# Substitutions in a minibinder against a GGDEF domain-containing protein

The target is a GGDEF domain-containing protein from an Actinomycetes bacterium.

Target sequence: MAANETNQNNEPPSAGRVALLSAPALRERLQEEINRAGRHGTPLSCLLVTVGNLEALARDHGEELSEQTLAYVGAALRPQLRGFDRVGRPSESELLILLPGADGPRGEIVARRALERLRTIKVEADGERRPLEISVGLATWRSELSDEDLLRQARVAARPTHSNALPSLAAASPPALGRPGPS

Starting binder sequence: MVELDPEIAEKLKNAPEETRKDVLDGVNDLRGYIEYYSSGKKFIIYGGYYLLDVFSDEEVDEMLEKAKKMSKEEAEEYLNQIEEKLKKAQ

All structures and binding changes here are computational predictions, not observations.

## The second helix and the strand

What does Y37R, in the binder's second helix, do? Predicted affinity stays about the same, so the starting design remains the baseline. The tyrosine packs against target E124 and hydrogen-bonds to it, whereas arginine finds no lasting partner despite its complementary charge. The tyrosine's contact seems dispensable.

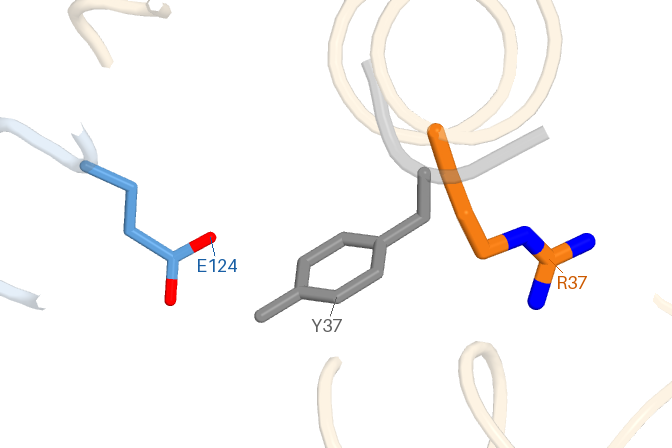
Y37R beside target E124, with the old side chain gray, the new one orange and target residues blue, as in all close-ups. Dashes in these pictures mark polar contacts in a single prediction; the discussion ignores those that don't recur across predictions.

How does the binder fare with G47E in its strand plus D57E and E65D in its third helix? This mutant is expected to enhance affinity and becomes the baseline. Binder E47 keeps glycine's backbone hydrogen bond to target Y72, adds packing against Y72 and I121, and forms a salt bridge with R117. Binder E57 and D65 pair with target K122 and R129, respectively. Matching acids to these basic residues plausibly helps, but the pose also shifts, and no substitution can be credited alone.

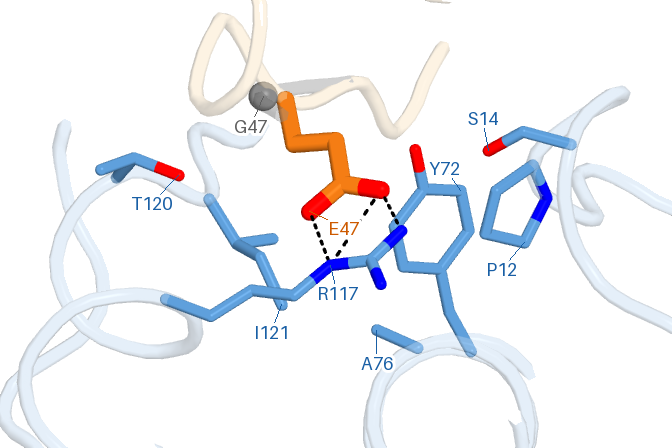
G47E with target residues including Y72, R117 and I121.

## Around the binder's strand

What follows from Y49D, in the loop after the strand? The substitution is expected to reduce affinity. Tyrosine lies against target R117 and T120, while aspartate reaches only T120. A broad ring probably serves better here than a short acid, even near an arginine.

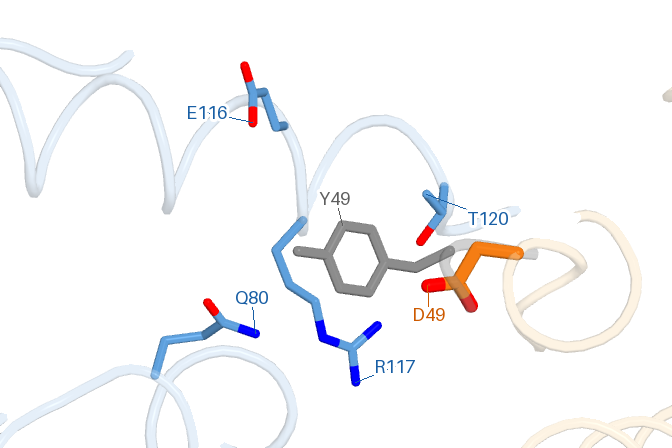
Y49D with target Q80, E116, R117 and T120.

What if E35T in the second helix accompanies the loop substitutions K41Q and Y50D? Predicted affinity falls. Binder position 35 has no persistent contact either way, and K41 only grazes target Q8. Binder Y50, however, rests against target S14 and R117 and hydrogen-bonds to R117, all of which aspartate gives up. That is the likeliest cause, though it is not isolated.

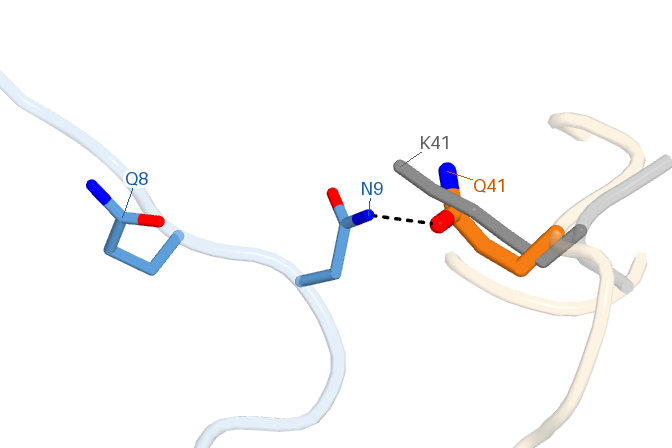
K41Q near target Q8 and N9.

How does Y46W in the strand compare with the baseline? Little change in affinity is expected. Tryptophan retains the backbone pairing with target K122 but loses tyrosine's packing on K122 and R129 and its hydrogen bond to R129. The backbone may matter more here than those side-chain contacts.

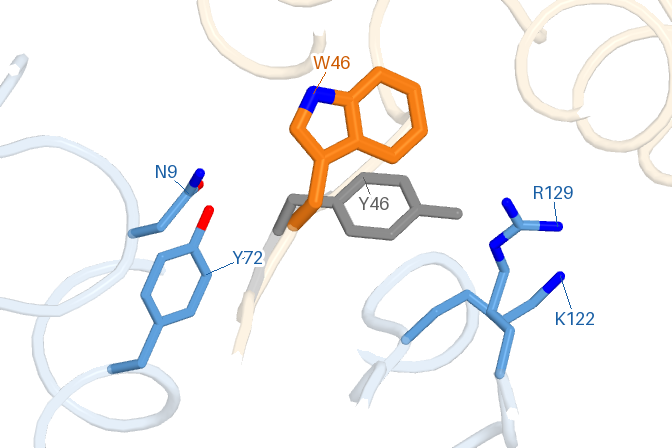
Y46W with target N9, Y72, K122 and R129.

What happens when Y50F removes a hydroxyl from the following loop? This mutant is expected to reduce affinity. The ring still lies against target R117 and trades S14 for P13, but cannot hydrogen-bond to R117. The hydroxyl appears useful, although the Y46W mutant loses the same bond without penalty, so the explanation is incomplete.

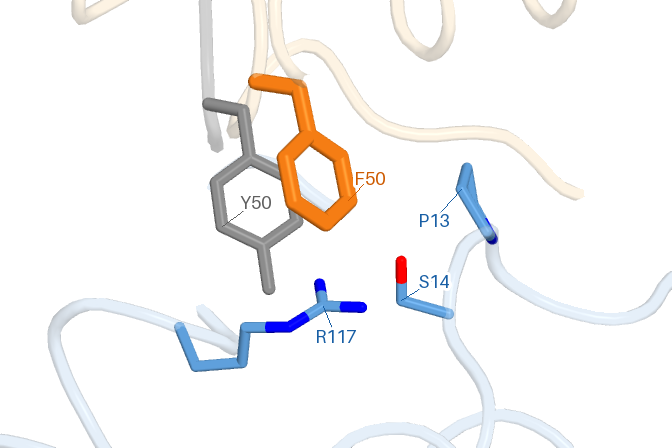
Y50F with target P13, S14 and R117.

What comes of Y36G in the second helix? Affinity is predicted to hold roughly steady. Binder Y36 hydrogen-bonds to the target backbone from Q8 to E11 and packs on N10, and glycine does none of this. These contacts with the target's N-terminal stretch, which may be flexible, apparently contribute little.

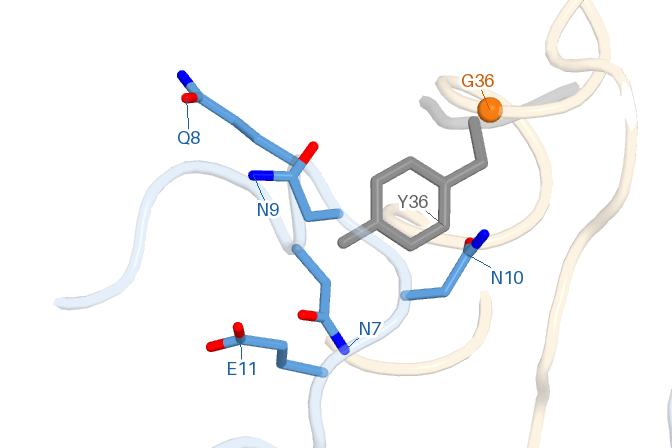
Y36G beside target N7 through E11.

What is the combined effect of K41F in the loop, I45S in the strand and E57K in the third helix? The mutant is expected to reduce affinity sharply, and no reliable bound arrangement emerges. In the baseline, binder I45 nestles among target L65, Q68, T69, Y72 and V123, a largely nonpolar patch that small, polar serine would fill poorly. E57K also reverses the charge facing target K122. Either could be responsible, and K41F cannot be excluded.

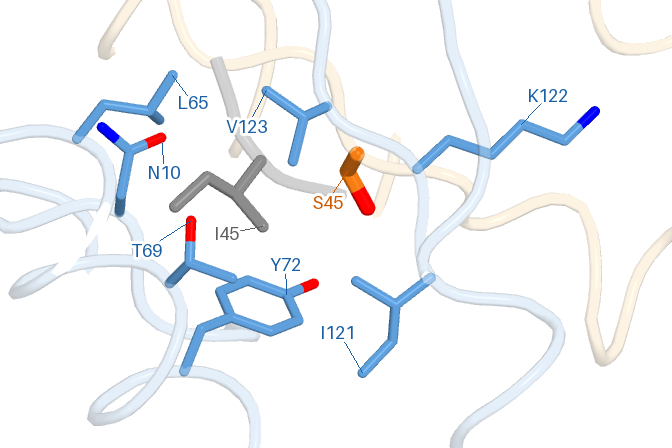
I45S, laid onto the earlier design's pose, with target residues including L65, T69, Y72 and V123.

How does the binder respond to D29K in the second helix, Y46V in the strand and L64I in the third helix? Weaker binding is predicted. Lysine abandons binder D29's contacts with target P13 and S14. Binder V46 still pairs with target K122, and both V46 and I64 pack on R129. The pose shifts, however, costing binder I45 its contact with target L65 and binder Y33 its hydrogen bond to R129. The penalty cannot be assigned to one substitution.

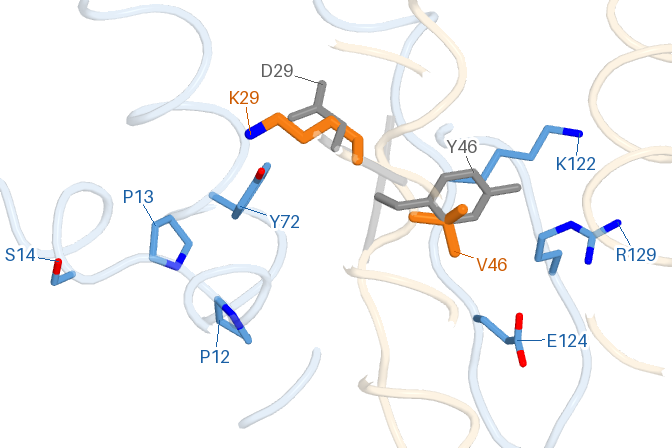
Y46V and D29K with target residues including P13, S14, K122 and R129.

## The loops on either side of the strand

What does L52M, in the loop after the strand, change? Predicted affinity hardly moves. Leucine and methionine both rest against target T120, suggesting that either nonpolar chain suffices. New backbone hydrogen bonds from binder G48 and Y49 to T120 bring no evident net benefit.

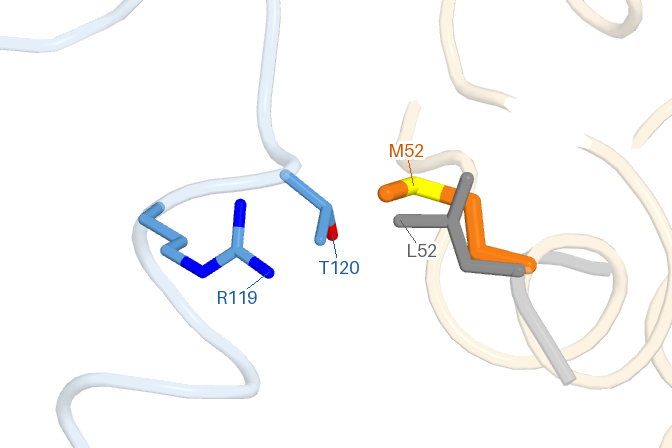
L52M with target R119 and T120.

And F43M, in the loop before the strand? This substitution is expected to reduce affinity greatly. Phenylalanine spans target E64, L65, Q68 and A125, while methionine keeps only L65 and A125 of these. Since this is the sole substitution, the site seems to need a broad, rigid ring, with hydrophobicity alone not enough.

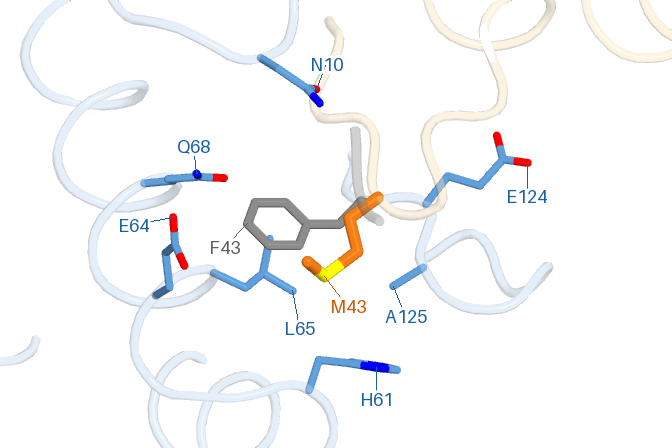
F43M with target residues including E64, L65, Q68 and A125.

Where does F43N lead when joined by E47M in the strand and E57K in the third helix? Predicted affinity drops steeply. Binder N43 loses the packing on target E64 and Q68. Binder M47 packs more widely, reaching target A76, but forfeits the salt bridge to R117, and binder K57 puts a positive charge beside target K122. Given F43M, losing the ring may explain much of this, though the charge changes could add to it.

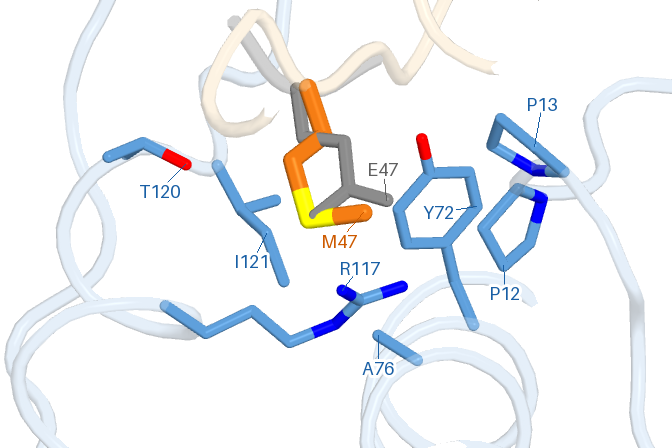
E47M with target residues including Y72, A76, R117 and I121.

What results from G48S, just past the strand? It is expected to enhance affinity greatly, and this mutant becomes the baseline. Glycine only brushes target T120, whereas serine pairs with it backbone to backbone. Binder Y49 also gains a backbone hydrogen bond to T120, and binder D61 packs against target R129. Serine is less flexible than glycine and may steady this extension of the strand pairing. Similar bonds appear with L52M, however, so contacts alone do not explain the size of the gain.

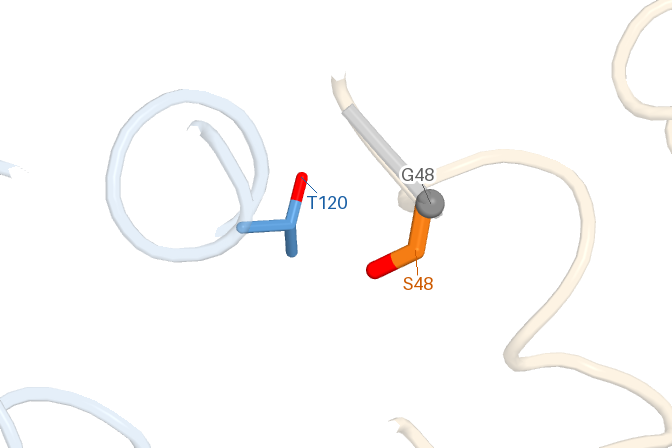
G48S beside target T120, with the old binder laid onto the new pose.

## The helices and the strand region

What about G26A and G32N in the second helix, together with E59Q in the third? Affinity is expected to remain much the same. Binder positions 26 and 59 have no persistent target contact before or after. Binder N32 and D29 gain packing on target P13, while binder E57 loses its salt bridge to K122. These changes may be minor or may cancel.

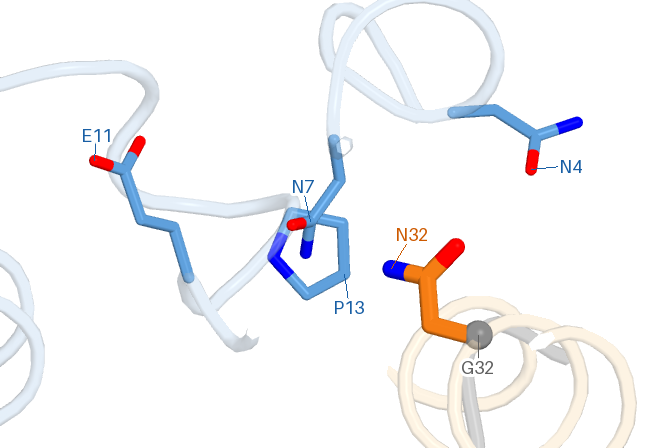
G32N near target N4, N7, E11 and P13, with the old binder laid onto the new pose.

How do F43L, Y46H and Y49E, in and around the strand, act together? They are expected to reduce affinity severely, and the complex has no dependable modelled pose. In the baseline, binder F43 covers the patch around target L65, Y46 lies against K122, and Y49 against E116, R117 and T120. The earlier F43M and Y49D results make losing those two rings a plausible cause, but the individual shares are unknown.

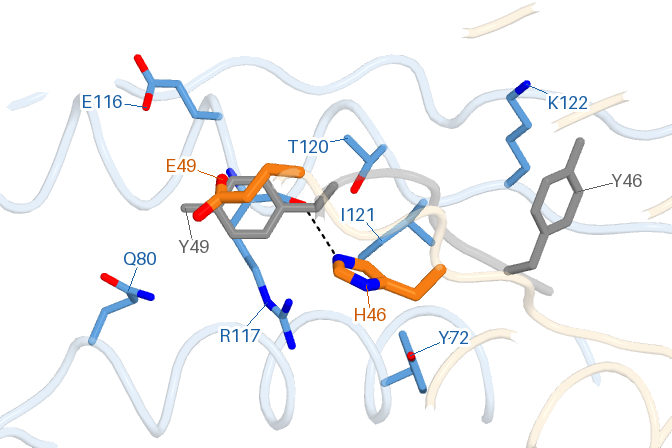
Y46H and Y49E with target residues including E116, R117, T120 and K122.

What does Y33F do in the second helix? Lower affinity is predicted. Phenylalanine preserves the packing on target E124 but lacks the hydroxyl that hydrogen-bonds to E124 and R129. That polar link probably matters, since added contacts with target P13 and S14 do not compensate.

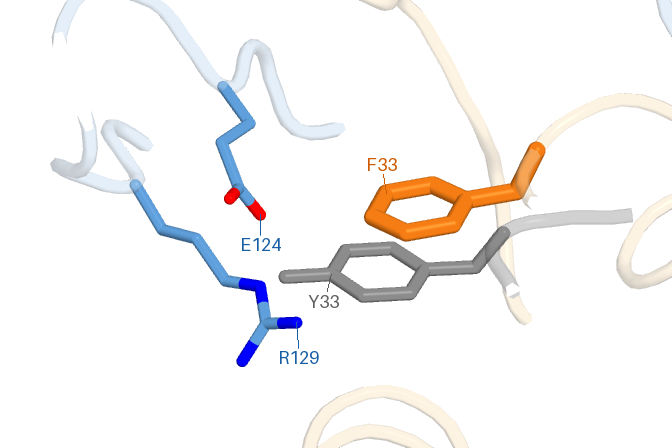
Y33F with target E124 and R129.

## The whole interface

The best design carries G47E, G48S, D57E and E65D, and is predicted to bind far more strongly than the starting binder.

Final binder sequence: MVELDPEIAEKLKNAPEETRKDVLDGVNDLRGYIEYYSSGKKFIIYESYYLLDVFSEEEVDEMLDKAKKMSKEEAEEYLNQIEEKLKKAQ

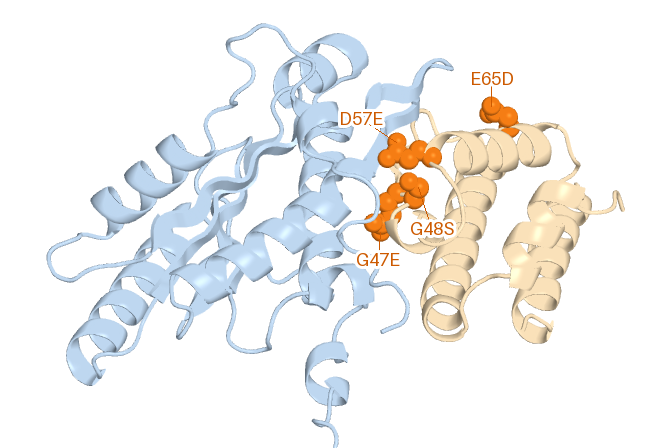
The final complex, with the target pale blue, the binder pale orange and side chains that differ from the start as orange spheres.

The predictions favor a binder whose strand pairs with the target backbone at E124 and K122, extending to T120 with serine rather than glycine at binder position 48. They favor phenylalanine at binder position 43, against target E64, L65, Q68 and A125. Isoleucine at binder position 45 fills the neighboring patch, though it is never varied alone. Tyrosine is preferred at binder position 49 for its ring, and at 33 and 50 apparently for its hydroxyl as well.

Acids at binder positions 47, 57 and 65 are favored as a group, facing target R117, K122 and R129. Binder positions 36, 37, 46 and 52 tolerate the single substitutions tried. The predictions argue against removing the ring at binder position 43, putting aspartate at 49 or stripping the hydroxyl from 33 or 50. Less certainly, they also discourage serine at 45, aspartate at 50 and a positive charge facing target K122.